# Binding an arginine-rich surface of PanM

The site on PanM, the aspartate 1-decarboxylase autocleavage activator from Neiella, posed a problem of mixed chemistry. A small nonpolar patch formed by target F47, I52 and A74 lay among basic side chains, including R2, K21, K50, R72 and R78. A binder had to cover that patch while accommodating the charged groups around it.

Target sequence: MRLSVQPLQQITPALCQDLAKLPLPEGVDDIESWLQEQQSDVWLATFNAKYIGLLLLSSRQQQLHIDWLVVREATRRRGVGRYLLEQAIAAYPDKETVVAGKDGAIPQLQQYGFLTALGFSDQGHGRWLKAW

Starting 74-residue minibinder: HLSLEETLRESLRQLPGYEVKAEEKPLSPEYIQADVEVKDRGKTYNLILKIPASSSREQVVNKVIEGIFDAIEN

In silico complex, binder last:
């Protein structure tokens, strides 16, 4: 069984059950409806048939924006978040940067060490930037 | 023909940092018992899982890994 990253294909009960174990944005009570209504691209990390990571990306001009990035607590600090982000951004060859911002409230990214570990630089005013 | 412990260690290799000991034994005609010890980030967790005896090897491993994650998170 392997750690893999893929875009959302189908919303299944198994996906919703696994996502319920992750920190989701405030006000989410129906995961299926929330996913159906997403304007962001939805990316998932899977380990051993379990969804353990979630990334929401928006495309704007020449940048990607992280709208949400979380990893299951038991698997934190093992490279899952980095792998999820790196695999997802490889699907956008026309982009050169990704931004995490003040309005992209992400519980794990609010821990300052998490963004630094993912290769982001603090740009001030609550904005963090990663270039490749 | 790997043991439960060897299978868990191989599966978790992609998520480095877990140290796992495990054994399985029959509990009843309907269940097996998995005894699992996990060391992670300086803490030790012990779990005892009842798993349907009809479970495939893959299902057993998946249930044990979920139990490991639950133990660490709670």
């Amino acid at each position: 069984m392997r750690l893999s990253v893929q875009p959302l294909q189908q919303i299944t009960p198994a996906l919703c059950q696994d996502l319920a174990k992750l920190p989701l944005p405030e006000g989410v009570d129906d995961i299926e409806s929330w996913l159906q209504e997403q304007q962001s691209d939805v990316w998932l990390a899977t380990f051993n048939a379990k969804y353990i990571g979630l990334l929401l990306l928006s495309s704007r001009q020449q940048q990607l924006h992280i709208d949400w990035l979380v990893v299951r607590e038991a698997t934190r600090r093992r490279g899952v978040g980095r792998y999820l982000l790196e695999q997802a951004i490889a699907a956008y060859p026309d982009k050169e940067t990704v931004v995490a911002g003040k309005d992209g409230a992400i519980p794990q990214l609010q821990q300052y060490g998490f963004l630094t570990a993912l290769g982001f630089s603090d740009q001030g005013h609550g904005r963090w930037l990663k270039a490749w | 023909h790997l043991s439960l412990e060897e299978t868990l260690r191989e599966s978790l290799r992609q998520l480095p940092g877990y140290e796992v000991k495990a054994e399985e034994k029959p509990l009843s005609p309907e269940y097996i018992q998995a005894d699992v010890e996990v060391k992670d980030r300086g803490k030790t967790y012990n779990l005892i899982l009842k798993i349907p005896a009809s479970s495939s090897r893959e299902q057993v491993v998946n249930k044990v890994i979920e139990g490991i994650f639950d133990a660490i998170e709670n």

All structures were computed, and every statement about binding rests on a prediction for the modelled interface, not on a measurement.

At the start, binder L12, L15, I65 and F69 lay against target F47. Binder D40 paired with target R78, while the acidic E66, D70 and E73 on binder helix 2 all engaged target R72. Each mutant was made from the working design, the best found up to that point, and compared with it. Replacements always refer to the binder.

## Q14->Y + F69->Y

This mutant was expected to be a much weaker binder. At position 14 in helix 1, tyrosine still lay against target R2 but lost glutamine's packing and backbone hydrogen bond with target L3. In helix 2, both Y69 and I65 lost contact with target F47. The added hydroxyl may have suited that nonpolar patch poorly, though either replacement could have caused the loss.

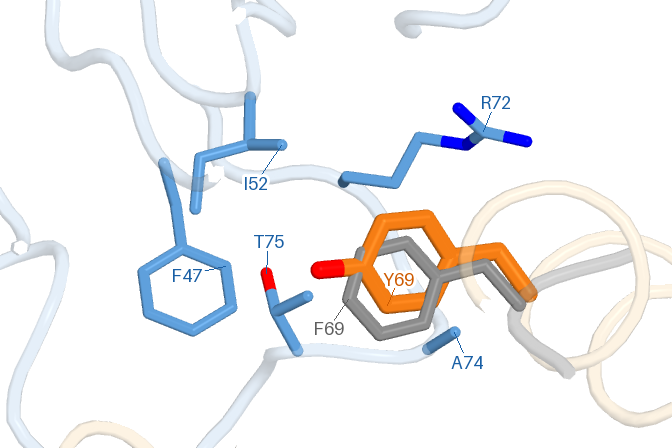
F69->Y near target F47, I52, R72, A74 and T75, with the old side chain gray, the new one orange and target residues blue. Each close-up shows one of several predicted models, with close polar atoms joined by dashes; the text follows the consensus of the predictions, so the two can differ.

## E58->I

Predicted stability was essentially unchanged by E58->I. The helix 2 glutamate had only grazed target M1, and isoleucine found no lasting partner, so the position appeared peripheral. The starting sequence remained the working design.

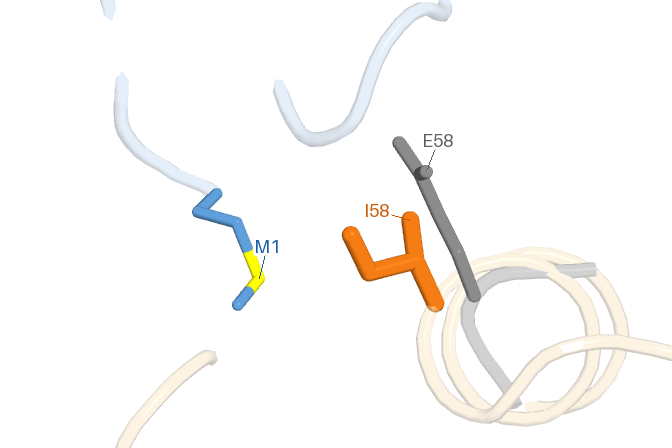
E58->I beside target M1.

## E66->G

Replacing E66 with glycine was predicted to stabilize the complex. This helix 2 glutamate had formed salt bridges with target K21 and R72 and rested against K50, whereas glycine only brushed K50. Elsewhere, binder F69 exchanged its contact with target R72 for one with I52, binder L15 reached target R78, and binder N62 packed against target N48.

Removing the side chain may have let the binder settle more closely onto the nonpolar patch, outweighing the lost ion pairs and glycine's usual cost to a helix. This mutant became the working design.

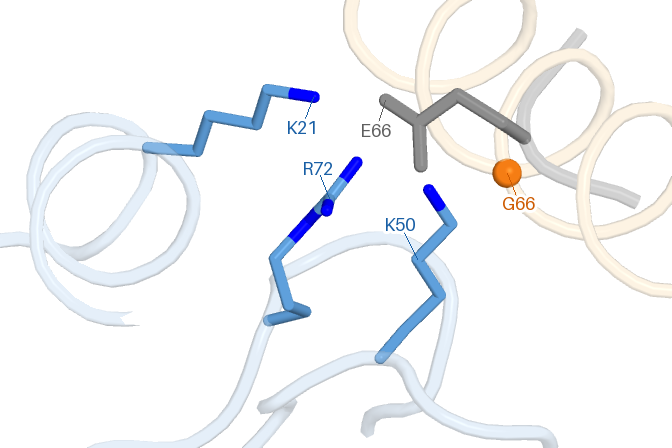
E66->G with target K21, K50 and R72.

## S11->G + P16->R

A large destabilization was predicted for this pair. Position 11 in helix 1 touched the target only lightly as either serine or glycine, and loop position 16 kept its backbone hydrogen bond to target R78. Binder Q14 gained packing on target L3 but lost its bond to the R2 backbone, and binder L15 left target R78. Added flexibility, or a new positive charge near that arginine, could have been responsible.

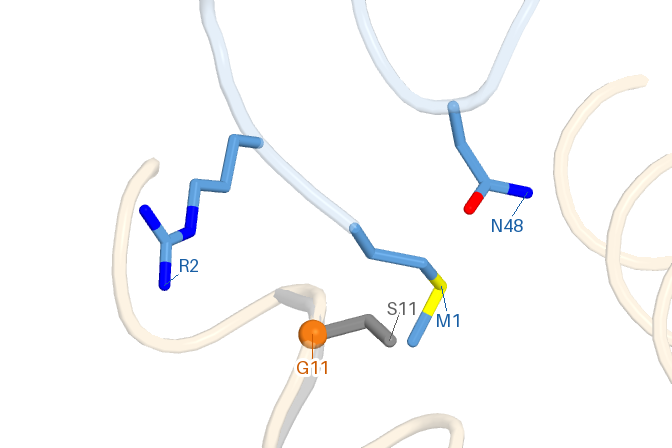
S11->G with target M1, R2 and N48.

## E73->D

The aspartate mutant was expected to bind more weakly. Binder E73, in helix 2, had lain along target R72, E73 and A74, forming a salt bridge with R72 and hydrogen bonds to the backbone of the other two. Aspartate kept the salt bridge and the A74 bond, but lost the other bond and the packing on target E73 and A74. The charge was the same, so reach probably mattered.

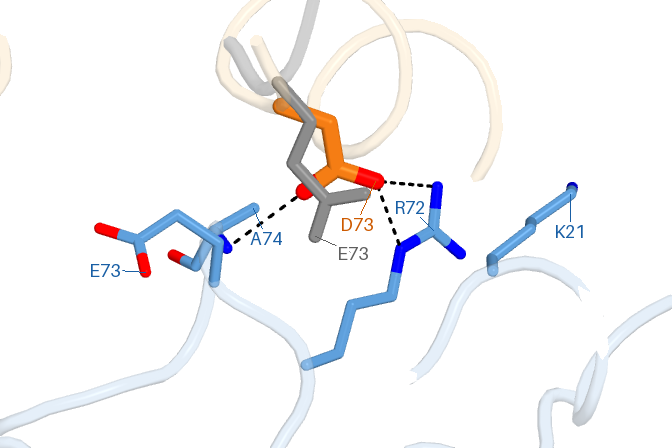
E73->D with target K21, R72, E73 and A74.

## D40->G + F69->Y

Together, these replacements were predicted to destabilize the complex severely. The mutant could not be placed reliably on the target, leaving its contacts unknown. Glycine removed the strand 2 carboxylate that had paired with target R78, and tyrosine added a polar group to the ring that had covered target F47, I52, A74 and T75. Their effects could not be separated.

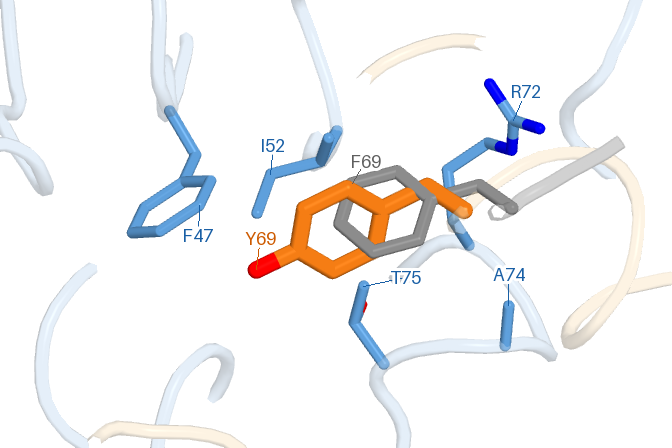
F69->Y near target F47, I52, R72, A74 and T75, with the mutant laid onto the earlier design's pose.

## Q14->L + F69->V

This combination was expected to give a far weaker binder, and its binding arrangement was also uncertain. Leucine lacked the amide of Q14, which had hydrogen-bonded to the backbone of target R2 and L3. Valine offered much less surface than F69 for covering the nonpolar patch. Both were plausible costs, but neither was isolated.

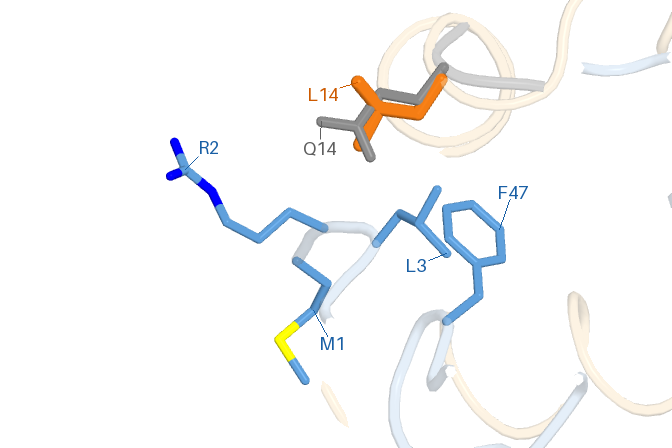
Q14->L with target M1, R2, L3 and F47.

## E73->L

Leucine at position 73 was predicted to destabilize the complex strongly. It barely reached target E73, and the glutamate's salt bridge and hydrogen bonds were gone. Binder R41 gained a salt bridge with target E73, and the binder F69 backbone bonded to target R72, but these evidently did not compensate. A nonpolar side chain seemed ill suited to this charged group and exposed backbone.

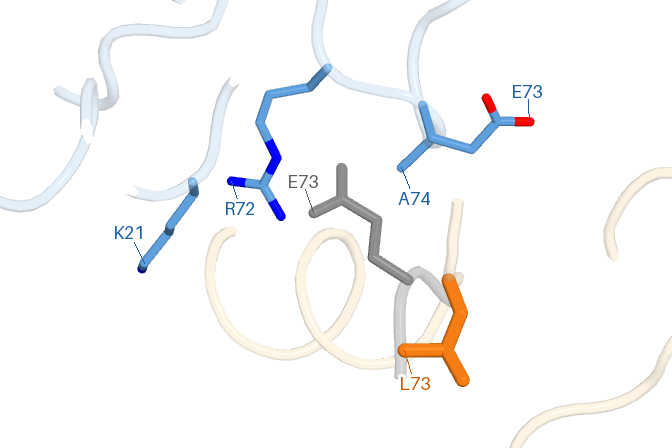
E73->L with target K21, R72, E73 and A74.

## L15->Q + R41->K

Much weaker binding was expected from these two loop replacements. Q15 kept leucine's contacts with target F47 and R78 and added T75, but brought a polar amide against an aromatic surface. K41 lost arginine's hydrogen bonds to the backbone of target E73 and A74 while remaining near the like-charged R78. Either the polarity or the missing bonds could have contributed.

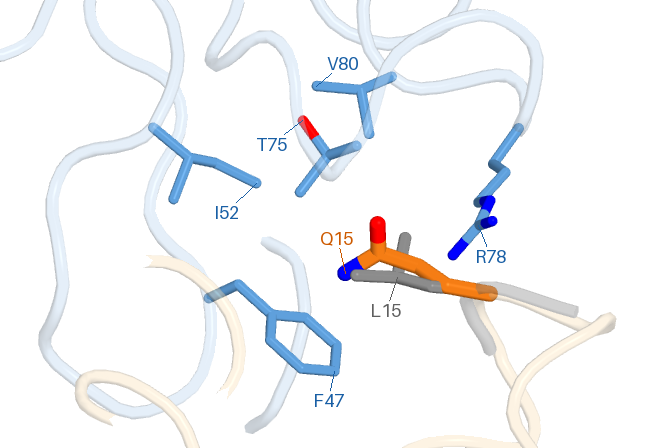
L15->Q with target F47, I52, T75, R78 and V80.

## S11->D + L15->P

The mutant carrying D11 and P15 was expected to be a weaker binder. It adopted a different pose, in which position 11, previously in light contact, formed salt bridges with target K50 and R72. Position 15 left target F47 and R78 for R2 and N48. Because the whole binder moved, the result said little about either replacement alone.

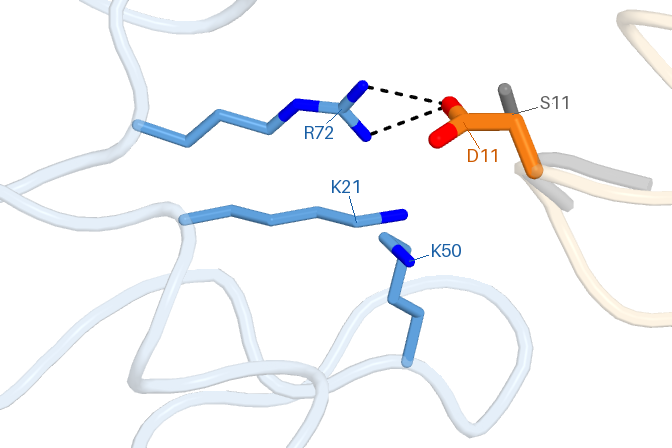
S11->D with target K21, K50 and R72, with the old binder laid onto the new pose.

## E73->Q

Changing the acid to an amide was predicted to destabilize the complex. Glutamine hydrogen-bonded to target R72 and the K21 backbone, but lost the salt bridge and the bonds to the backbone of target E73 and A74. Taken with the aspartate and leucine mutants, this suggested that the position needed both length and negative charge.

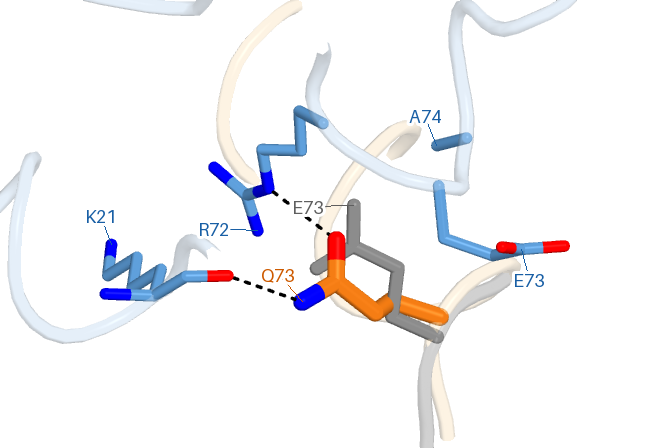
E73->Q with target K21, R72, E73 and A74.

## L15->F

Phenylalanine in this loop was expected to make a far weaker binder. It kept the contacts with target F47 and R78 and added T75 and V80, while binder R41 lost its bond to the target E73 backbone. The contacts did not readily explain so large a penalty. Leucine's particular shape may have mattered more than the amount of surface touched.

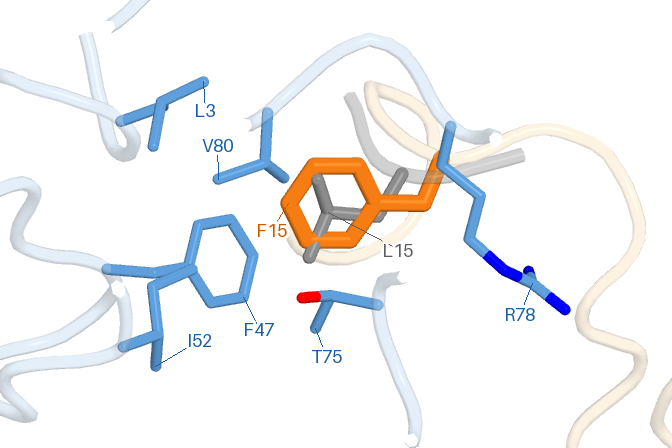
L15->F with target L3, F47, I52, T75, R78 and V80.

## E58->N + E73->M

The prediction for this pair was a much less stable complex. Position 58 had no steady target contact before or after. M73 behaved like leucine, losing the glutamate's polar network, and the same substitute contacts appeared at binder R41 and F69. That resemblance pointed to methionine as the likelier cause, although it was not tried alone.

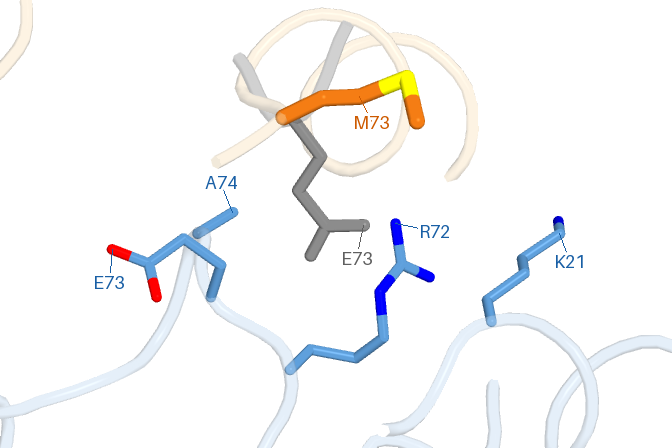
E73->M with target K21, R72, E73 and A74.

## G17->S

The serine mutant was expected to be a weaker binder. Both residues only skimmed target R78, though binder R41 lost its bond to the target E73 backbone. The loop may have relied on glycine's backbone freedom, but the direct contacts offered no explanation.

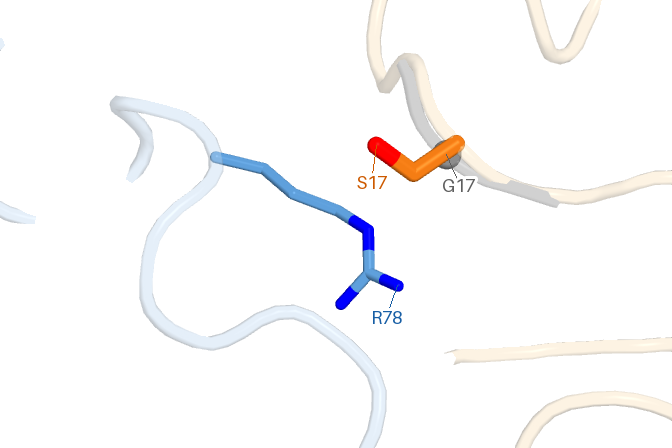
G17->S beside target R78.

## L15->V + F69->L

These smaller nonpolar side chains were predicted to destabilize the complex greatly. V15 added contacts with target T75 and V80, and binder R41 again lost its bond to the target E73 backbone. L69 kept target A74 and T75 but no longer reached F47 or I52. Poorer coverage of the patch was a reasonable explanation, though valine may also have contributed.

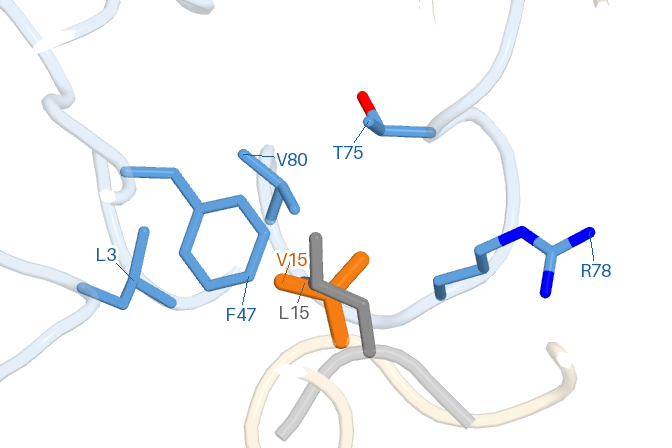
L15->V with target L3, F47, T75, R78 and V80.

## D70->G

Removing the D70 side chain was predicted to destabilize the complex. In the working design, this helix 2 aspartate paired with target K21 and R72. Glycine barely contacted R72, although binder F69 regained its packing there. With E66 already gone, target K21 had probably lost its remaining acidic partner, and another glycine may have loosened the helix.

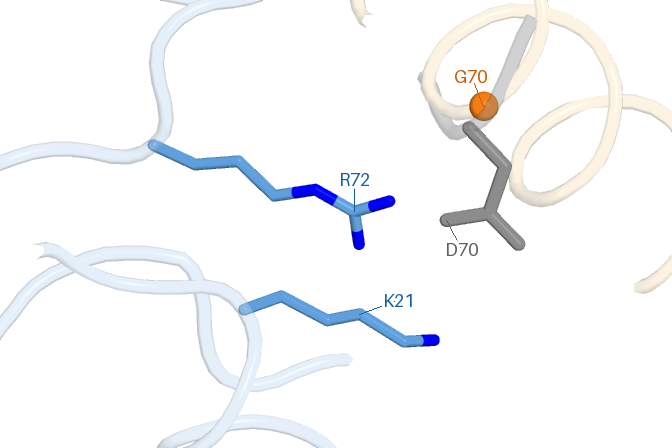
D70->G with target K21 and R72.

## T7->E + S11->D

This helix 1 mutant was expected to be a stronger binder. Position 7 made no steady target contact as threonine or glutamate. Where S11 had only grazed the surface, D11 packed against target R2 and N48, forming a salt bridge with the former and a hydrogen bond with the latter. These contacts made D11 the likelier contributor, though E7 could have helped through longer-range attraction to the basic surface. Both replacements were carried forward.

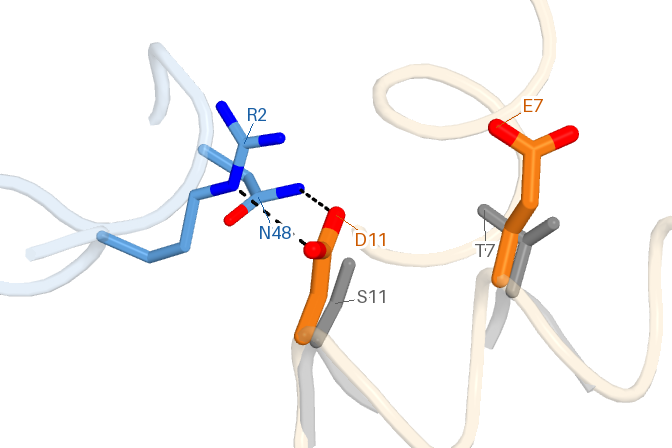
T7->E + S11->D with target R2 and N48.

## What the predictions favored on PanM

The best design combined T7->E + S11->D + E66->G. It had a confidently modelled interface and was expected to be a much stronger binder than the starting sequence.

Final sequence: HLSLEEELREDLRQLPGYEVKAEEKPLSPEYIQADVEVKDRGKTYNLILKIPASSSREQVVNKVIGGIFDAIEN

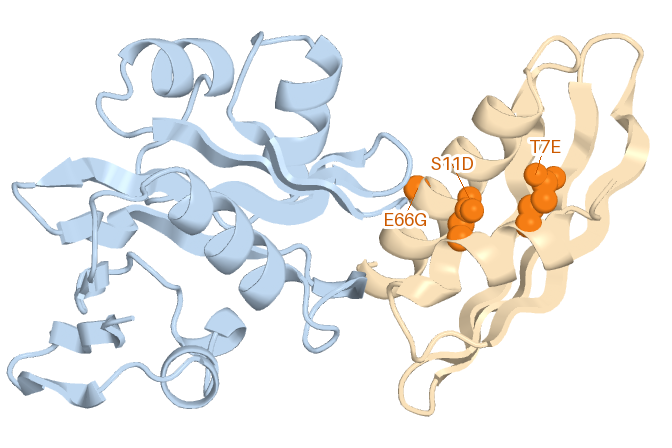
The whole final complex, with the target pale blue, the binder pale orange and side chains that differ from the start as orange spheres.

The predictions favored a closely fitted nonpolar center, with binder L12, L15, I65 and F69 on target F47. Enlarging L15 to phenylalanine was disfavored despite the added contact. Every mutant that altered F69 fared much worse, although each carried a second replacement.

Around that center, they favored acids placed to meet particular partners: binder D11 at target R2 and N48, D40 at target R78, D70 at target K21 and R72, and E73 at target R72 and the adjoining backbone. The evidence was clearest at binder position 73, where shorter, neutral and nonpolar side chains all lowered predicted stability. Binder Q14 and R41 supplied further hydrogen bonds to the target backbone, but neither was varied alone.

Glycine was preferred over serine at binder position 17 and over glutamate at 66, while position 58 tolerated isoleucine. The models thus argued against adding bulk or charge indiscriminately, and for keeping the nonpolar center intact with acids only where their length and position suited the target.